# Reading the interface between a minibinder and a DUF4240 protein

The target was a DUF4240 domain-containing protein from Streptomyces.

Target sequence: MNESQFWAAIDELEGCADEASVHELHELLLGEDDEDVAAFQRHLERHLSELRRRAGEADIPLGGAEACAVLAAGKSVYTLVLSEPEKFREREWDCEEAILLEQAAPEVLEFLQGLPELPDGGGWLGVSFGSDFTIPPIYEKSVEQLIDLIEDSPEWSRWWEAAESPRLFIILELMKSAELRRPPSLRRRHGFVEFSMCVDQQRARRLRLPGKARQAAEVASDDLATCLTHVSDGLSLGAIPSLPQTIEG

Starting minibinder sequence: MKKYYKIVIEEKDAEGALLFARKILRLYRAYSKYEIFDGKFVVEFRFKGADADRVKKILSRLKRKFK

A model of the two together, with the target as the first chain:
């Protein structure tokens, strides 16, 4: 992470460091690799040190939370206060929670160090469900069975190699409520690919009746194929392999 | 081999609860789900081959962040 990227990340705070804005920054940093998060912290510490040094030269008392508030206001405001420290006294700063800014990167690094280890060059496929109703268990099981079969499939092994064996995570959202529906989202970081989309929830909801195993497998296969096709297109890999059959007694 | 955890969160902010669920889901080799109904967020995880104690520790840190 270079200096320009640091200030772009600070812009996520939208001028004020509080619990909500630091949460958005924390989420952004979770998507970065360890080295970029560490670089963010080094930039932050360097700029805070420069503010304290310059304020000391000008005999201006500048606390830790106040320095964080100056940084959170963005590059232009930081540069102004650095060059003219008396400008700090010419406005009011929202400092109540600004010290949280110092904890964003350390918390991300501690969290990332706690993750389960994976073998080198080992990708994996994860699936999650999001809904505003109880997901029929037969639909859920059908998707999970497909994921397991894909991991064992020789045809999909070539796809995994072409994708560079990512940590691939798919979020299937089944939302009745329109206000909970979100656009499809593909996110790629170093070795990490996340995809989420809202699929047609009505087909899954109809699976509440007994004897729906074949229908559940077909609905689950269609939904997962749609998501994996979006991922493949977003990675420029072309058509996906055929999904395995899941109907097993 | 597979382990699971179930966490129930009182829904005070649907956006905050969704962000919490997404953070957990990004970072685990697991099957999982979240359900939003009756003013509650129910999040369930099932893990493959992971150290259950390490994963539980990570989840506790996230839960403290998004009370």
């Amino acid at each position: 992470m270079n200096e320009s990227q640091f200030w772009a990340a600070i812009d996520e705070l939208e001028g004020c460091a509080d619990e909500a804005s630091v949460h958005e920054l924390h989420e952004l940093l979770l998507g970065e690799d360890d080295e970029d998060v560490a670089a963010f912290q080094r930039h932050l510490e360097r700029h805070l040190s420069e503010l304290r040094r310059r304020a000391g030269e000008a005999d201006i008392p500048l606390g830790g939370a106040e320095a964080c508030a100056v940084l959170a206001a963005g590059k232009s405001v930081y540069t102004l206060v650095l060059s003219e420290p008396e400008k700090f006294r010419e406005r009011e700063w929202d400092c109540e929670e600004a010290i949280l800014l110092e904890q964003a990167a350390p918390e991300v690094l501690e969290f990332l160090q706690g993750l389960p280890e994976l073998p080198d060059g080992g990708g994996w496929l994860g699936v999650s469900f999001g809904s505003d109703f109880t997901i029929p268990p037969i639909y859920e099981k059908s998707v999970e069975q497909l994921i397991d079969l894909i991991e064992d499939s020789p045809e999909w092994s070539r796809w995994w190699e072409a994708a560079e064996s990512p940590r691939l995570f798919i979020i299937l959202e089944l939302m009745k409520s329109a206000e909970l529906r979100r656009p499809p989202s593909l996110r790629r970081r170093h070795g990490f690919v996340e995809f989420s989309m809202c699929v047609d929830q009505q087909r899954a909801r109809r699976l509440r009746l007994p004897g729906k195993a074949r229908q559940a497998a077909e609905v689950a296969s269609d939904d997962l194929a749609t998501c994996l096709t979006h991922v493949s297109d977003g990675l420029s890999l072309g058509a996906i392999p055929s999904l395995p059959q899941t109907i097993e007694g | 081999m597979k382990k699971y955890y179930k966490i129930v969160i009182e829904e005070k902010d649907a956006e905050g609860a969704l962000l919490f669920a997404r953070k957990i889901l990004r970072l685990y080799r697991a099957y999982s789900k979240y359900e939003i109904f009756d003013g509650k967020f129910v999040v369930e995880f099932r893990f493959k081959g992971a150290d259950a104690d390490r994963v539980k520790k990570i989840l506790s840190r996230l839960k403290r962040k998004f009370k």

All structures and binding outcomes here were computed, with no experimental measurement behind them.

## The binder's second strand and helices

The first trial changed binder Glu35 to Asp and Ile36 to Tyr, a pair I'd call a loser for predicted binding. In strand 2, Glu35 had hydrogen-bonded to the backbone of target Ile135, and Ile36 had paired backbone to backbone with target Ser131. The variant could not be placed reliably. Shorter reach or added bulk may have disturbed the strand, and the starting design remained the template, the best design so far.

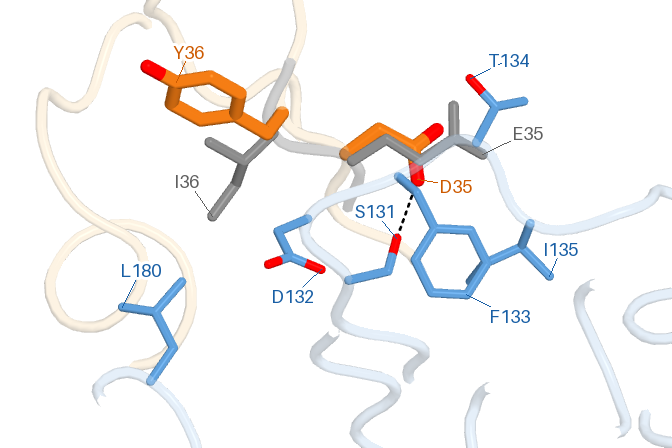
Binder Ile36 to Tyr and Glu35 to Asp, with old side chains gray, new ones orange, and target residues including Ser131, Ile135 and Leu180 blue. Only one of the repeated predictions is pictured each time, with dashes for its possible hydrogen bonds; some don't hold up in repeat predictions, and the text doesn't count them.

Against the target, the Arg22 to Leu variant was predicted to perform worse than the template. Arg22, in binder helix 1, had formed a salt bridge with target Glu173. Leucine had no charge to offer that acid, which probably explained why no dependable pose emerged.

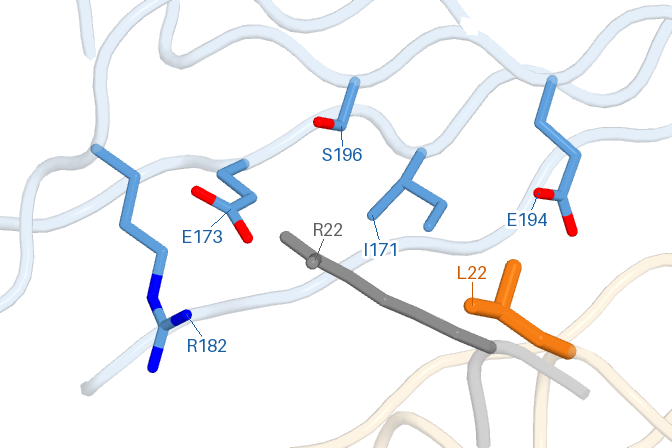
Binder Arg22 to Leu, with target Ile171, Glu173 and Arg182.

The combination of Lys2 to Arg, Lys33 to Glu, Phe37 to Tyr and Arg61 to Asp was likely neutral for modelled binding, and was not kept. Binder positions 33 and 61 lost their salt bridges to target Glu140 and Glu110, and both new acids lay near negative charges. Tyr37 made no lasting contact. In the shifted pose, however, Glu33 still rested on target Phe129 and Arg2 gained a salt bridge to target Glu144, so gains may have offset losses.

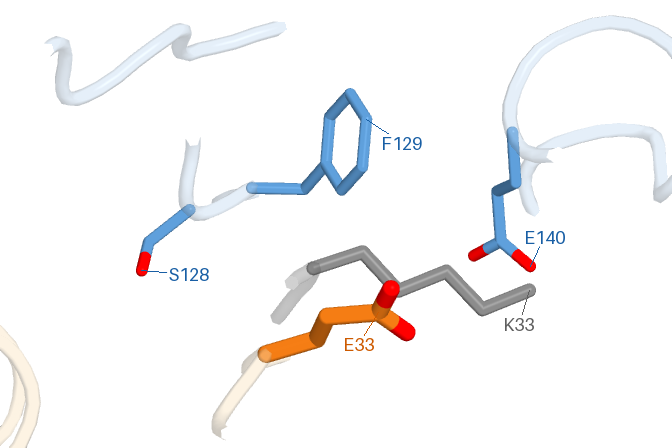
Binder Lys33 to Glu, with target Ser128, Phe129 and Glu140.

## The loop after helix 1 and its neighbours

For Arg29 to Pro with Arg61 to His, the model predicted a stronger interface. In the binder's loop, Arg29 had leaned on target Trp124, whereas Pro29 met target Phe169. His61, in helix 2, gave up the salt bridge to target Glu110. The pose moved, bringing binder Tyr28 to target Arg189 and His190. Proline's rigid, nonpolar ring may have suited its aromatic partner, though neither mutation was tested alone. Both entered the template.

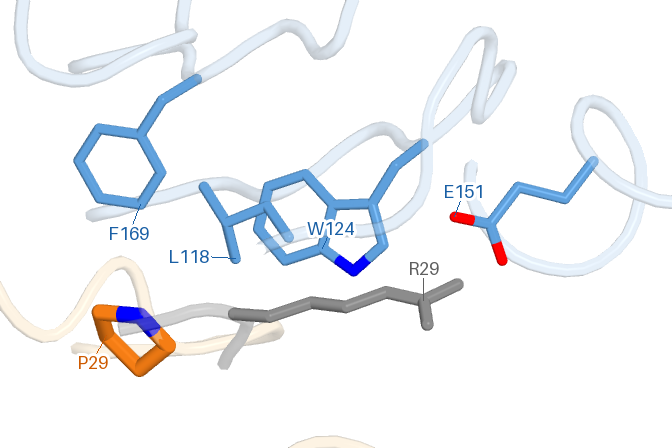
Binder Arg29 to Pro, with target Leu118, Trp124 and Phe169.

Next came Lys33 to Glu with Tyr34 to His, which I'd call a heavy loser in the prediction. Lys33 had formed a salt bridge with target Glu140. Tyr34 had paired with the backbone of target Phe129 and Ser131 and hydrogen-bonded to target Glu173. The variant had no trustworthy pose. Glu33 had been tolerated earlier, casting suspicion on His34, but that was on another template with other mutations.

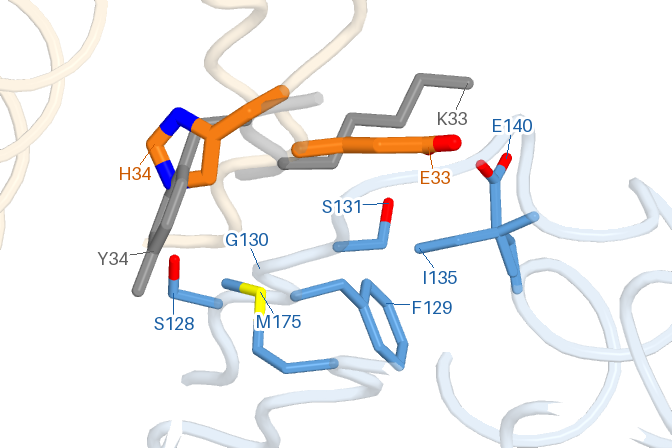
Binder Tyr34 to His and Lys33 to Glu, laid onto the earlier design's pose beside target Phe129, Ser131 and Glu140.

The variant with Tyr28 to Phe and Ala30 to Pro was computed to perform far worse than the template. Binder Tyr28 had nestled among target Phe169, His190 and Phe192 and hydrogen-bonded to the backbone of target Arg189, while Ala30 had shared a backbone hydrogen bond with target Val127. Phenylalanine removed a hydroxyl and proline a backbone NH, and either loss might have left the binder's placement so uncertain.

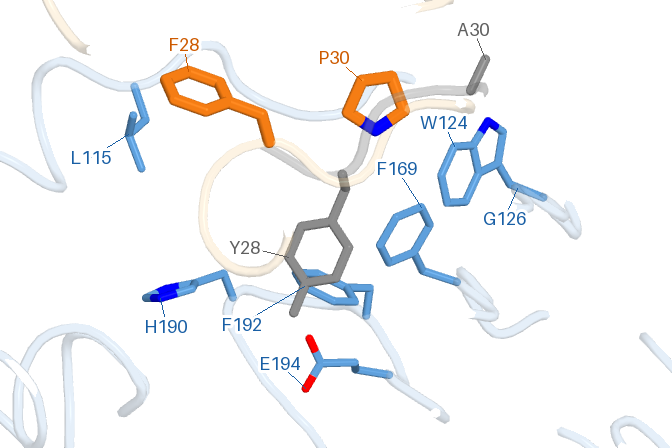
Binder Tyr28 to Phe and Ala30 to Pro, with target Gly126, Phe169, His190 and Phe192.

Tyr28 to Arg was likely detrimental to predicted binding, relative to the template. Arginine still lay against target Phe169 and Phe192 and added a salt bridge to target Glu194, but it put a positive charge near target Arg189. That repulsion, with the loss of the bridge between binder Arg22 and target Glu173, may have outweighed the new ion pair.

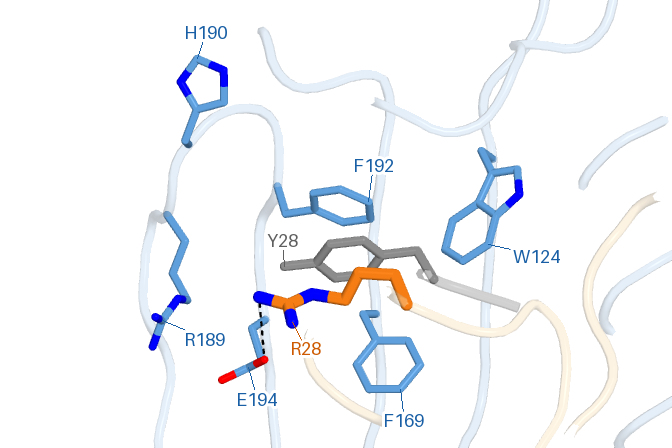
Binder Tyr28 to Arg, with target Phe169, Arg189, Phe192 and Glu194.

## Along helix 1, the loop and strand 2

Arg26 to Trp, Tyr34 to Gln, Glu35 to Asn and His61 to Val together weakened the interface, the model said. Binder Arg26 had touched target Gly31, Tyr34 and Glu35 had run along the target between its Phe129 and Ile135, and His61 had no stable partner. The variant found no convincing placement. A bulky ring at 26 or a missing ring at 34 were possible causes, but the trial could not separate them.

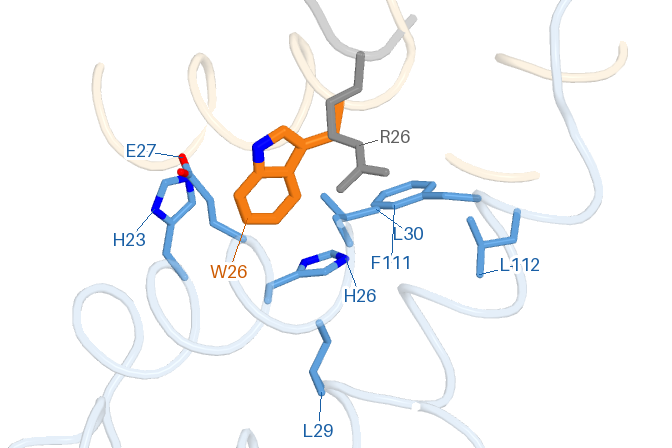
Binder Arg26 to Trp, with target His23, Glu27, Leu30 and Phe111.

I'd call the set of Phe20 to Leu, Arg22 to Asn, Tyr28 to Phe and Lys33 to Ala a loser by a wide margin for predicted binding. Binder Phe20 had no regular contact, but the other mutations removed the Tyr28 hydroxyl and the charges that had paired with target Glu173 and Glu140. These combined polar losses plausibly left the pose unresolved.

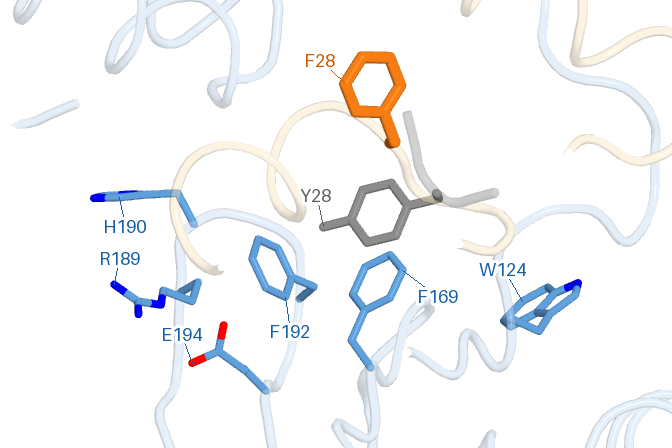
Binder Tyr28 to Phe, with target Phe169, Arg189, His190 and Phe192.

A variant carrying Leu25 to Lys, Tyr31 to Arg, Lys33 to Trp and Glu35 to Tyr was expected to perform far worse than the template. Leu25 had sat on target Phe169 and Ile171, an unpromising place for a charge. Tyr31 and Lys33 had both engaged target Phe129 and Glu140, and Glu35 had reached target Ile135. With no reliable pose, no single mutation could be blamed.

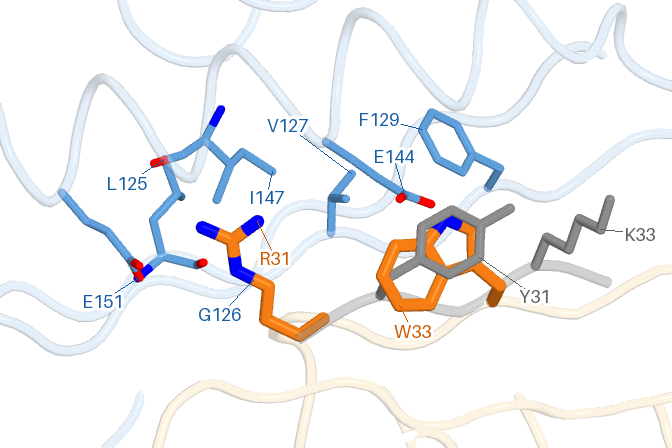
Binder Tyr31 to Arg and Lys33 to Trp, laid onto the earlier design's pose beside target Val127, Phe129 and Glu144.

Leu18 to Lys, Tyr34 to Leu, His61 to Gln and Lys65 to Val were, as a group, likely very detrimental to modelled binding. Binder Leu18 and His61 had lacked stable contacts, and Lys65 had rested on target His23. Tyr34 had been the most engaged, so losing its ring was a plausible, unproven reason that the binder could not be docked with confidence.

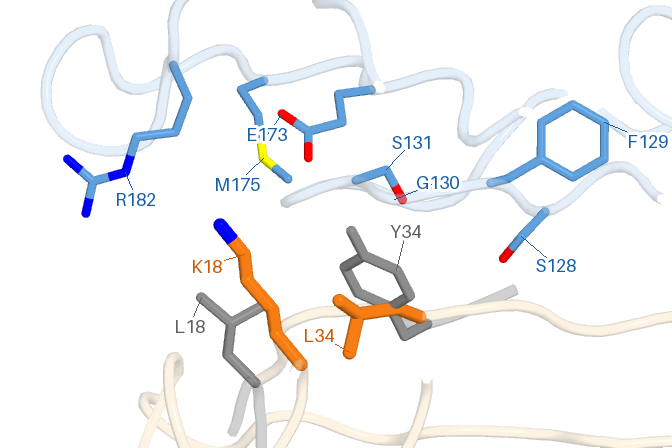
Binder Tyr34 to Leu and Leu18 to Lys, with target Phe129, Gly130, Glu173 and Arg182.

Tyr31 to His, according to the model, greatly strengthened the interface. In the binder's loop, tyrosine had lain against target Phe129 and Glu144 and hydrogen-bonded to target Glu140. Histidine instead hydrogen-bonded to the backbone of target Leu125 and Val127 and fitted against target Gly126 and Ile147. Its smaller ring, able to donate and accept hydrogen bonds, seemed better matched to this stretch of backbone. The pose adjusted, binder Leu18 reached target Leu180, and His31 joined the template.

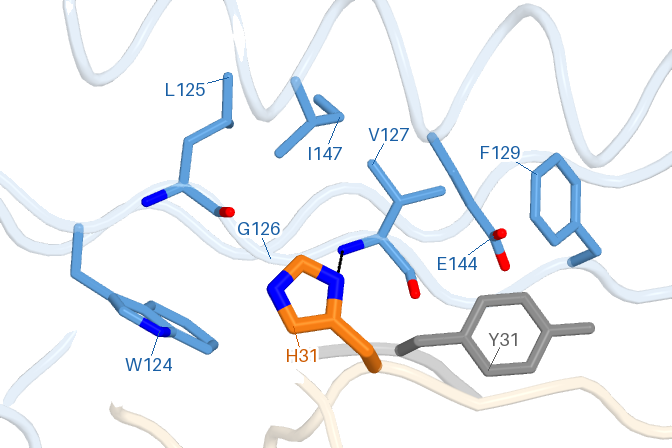
Binder Tyr31 to His, with target Leu125, Gly126, Val127 and Ile147.

Gly16 to Ile, Phe20 to His, Tyr34 to Phe and Lys65 to Val made a set I'd call a winner for predicted binding. Ile16 had no lasting partner, but His20 gained a hydrogen bond to target Glu27. Val65 lost lysine's salt bridge to that acid and met target His26. Phe34 gave up the hydrogen bond to target Glu173, yet kept the strand pairing and touched target Met175, suggesting that the hydroxyl was dispensable here. The credit could not be divided, and all four were carried forward.

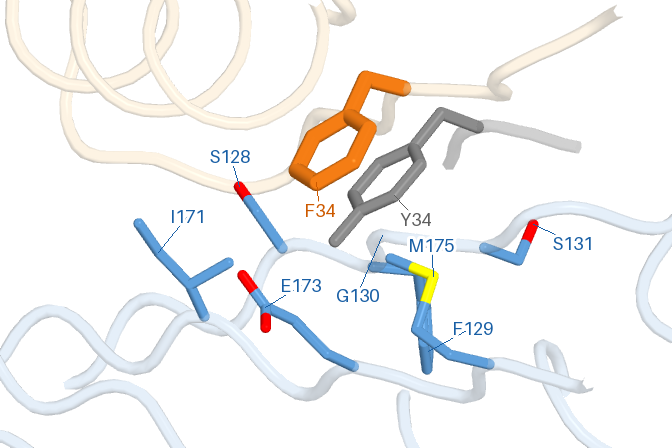
Binder Tyr34 to Phe, with target Phe129, Ser131, Glu173 and Met175.

## Helix 2 and the surrounding interface

The Arg64 to Leu variant was predicted to perform far worse than the template. Arg64, in binder helix 2, had formed a salt bridge with target Glu107, while leucine held on to nothing. The binder shifted, also losing the bridge from its Glu15 to target Arg182 and the hydrogen bond from its His20 to target Glu27. The arginine may therefore have helped fix this template's orientation.

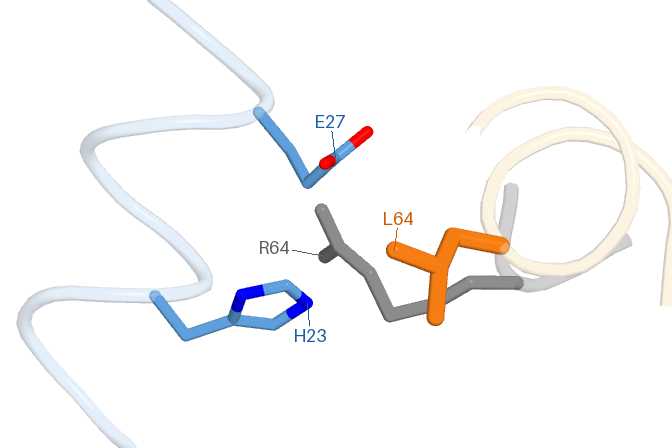
Binder Arg64 to Leu, with the old binder laid onto the new pose beside target His23 and Glu27.

Glu35 to Asp, now tried alone, was likely detrimental to computed binding. Glutamate had only grazed the target, and aspartate made a hydrogen bond to target Ser131. Binder Ser32 also gained hydrogen bonds, but His20 lost its bond to target Glu27 and Arg26 its salt bridge to target Glu194. The local gain apparently cost more elsewhere.

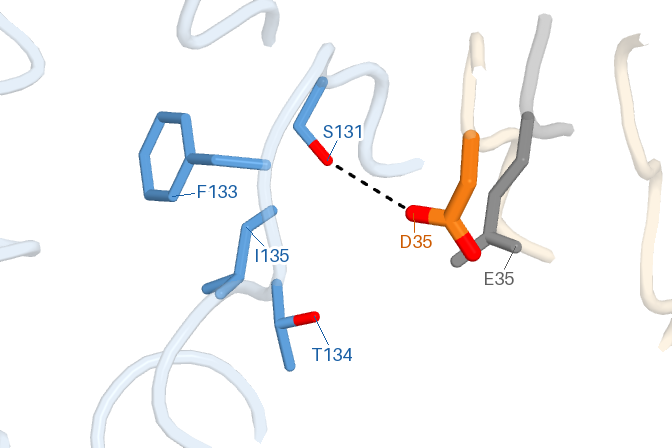
Binder Glu35 to Asp, with target Ser131, Phe133, Thr134 and Ile135.

The model said that Arg54 to Ser sharply weakened the interface. In helix 2, arginine had merely brushed target Glu117, Leu118 and Pro119, and serine just skimmed target Pro116, so these contacts did not explain the drop. The pose did change, with binder Ala14 and Leu18 leaving target Leu180 and binder Glu15 losing its bridge to target Arg182.

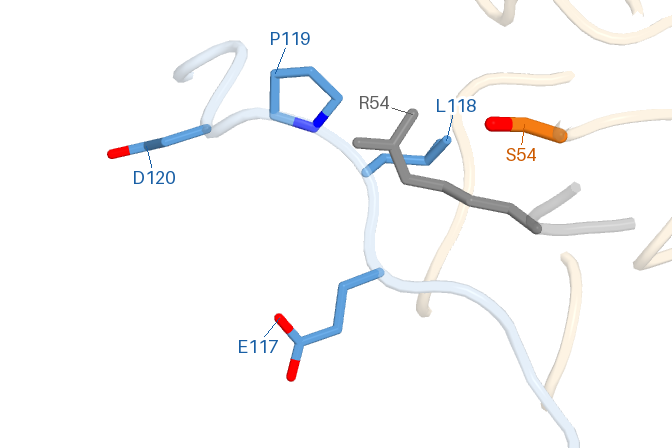
Binder Arg54 to Ser, with target Glu117, Leu118, Pro119 and Asp120.

I'd call Leu25 to Asn with Pro29 to Ile a severe loser for modelled binding. Leu25 had covered target Phe169 and Ile171, and Pro29 had tucked against target Leu118, Phe169 and Phe192. In the altered pose, Asn25 hydrogen-bonded to target Ser128 and Ile29 had no consistent contact. The polar bond was probably poor compensation for uncovering this hydrophobic patch.

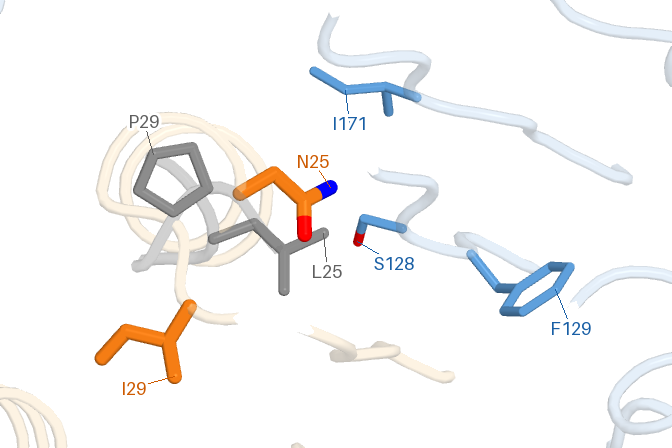
Binder Pro29 to Ile and Leu25 to Asn, with the old binder laid onto the new pose beside target Ser128, Phe129 and Ile171.

The Lys23 to Ala variant was predicted to perform on par with the template, and was not adopted. In helix 1, lysine had touched target Gly31 without forming a salt bridge, and alanine met target Phe111 instead. One modest contact seemed to replace another.

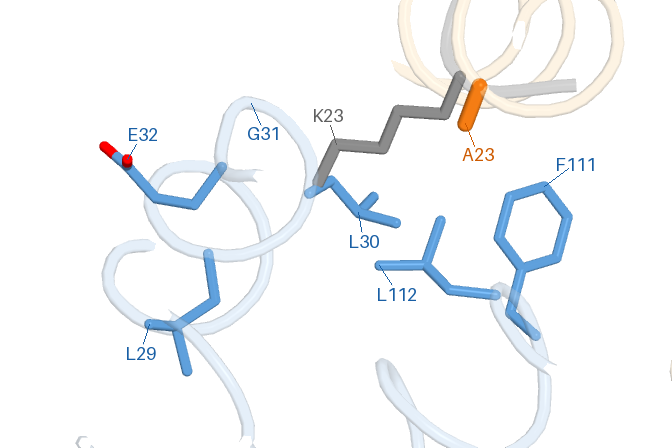
Binder Lys23 to Ala, with target Leu30, Gly31 and Phe111.

## The interface as a whole

The best design carried Gly16 to Ile, Phe20 to His, Arg29 to Pro, Tyr31 to His, Tyr34 to Phe, Arg61 to His and Lys65 to Val. It had a confidently modelled interface and was predicted to bind far better than the starting design.

Final sequence: MKKYYKIVIEEKDAEIALLHARKILRLYPAHSKFEIFDGKFVVEFRFKGADADRVKKILSHLKRVFK

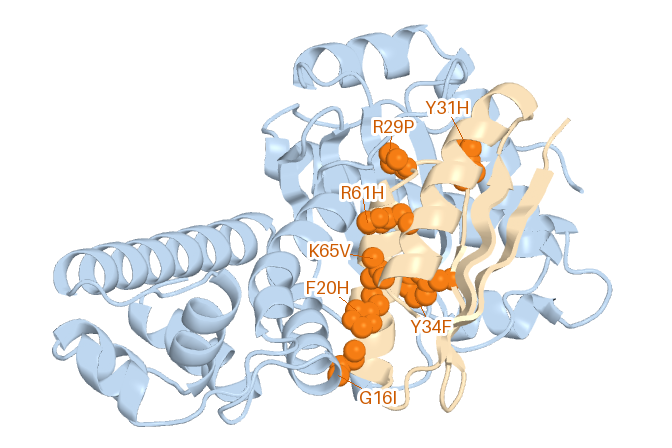
The whole final complex, with the target pale blue, the binder pale orange and side chains that differ from the start as orange spheres.

The predictions favored a binder whose residues 32, 34 and 36 paired with the backbone of target Phe129 and Ser131, with phenylalanine or tyrosine at 34. The clearest single preference was histidine at binder position 31, beside the backbone of target Val127. Nonpolar side chains, Leu25 and Pro29, appeared to suit the patch around target Phe169. Around this core, the predictions favored Arg22 facing target Glu173 and Arg64 facing target Glu107, with less direct support for His20 near target Glu27.

They disfavored replacing either arginine with leucine, shortening Glu35 to Asp or changing Arg54 to Ser, although the last two positions hardly met the target. Combinations that put a polar residue at binder position 25, proline at 30, or histidine, glutamine or leucine at 34 also fared poorly. A new hydrogen bond or salt bridge was no guarantee of better predicted binding when established contacts were lost along the way.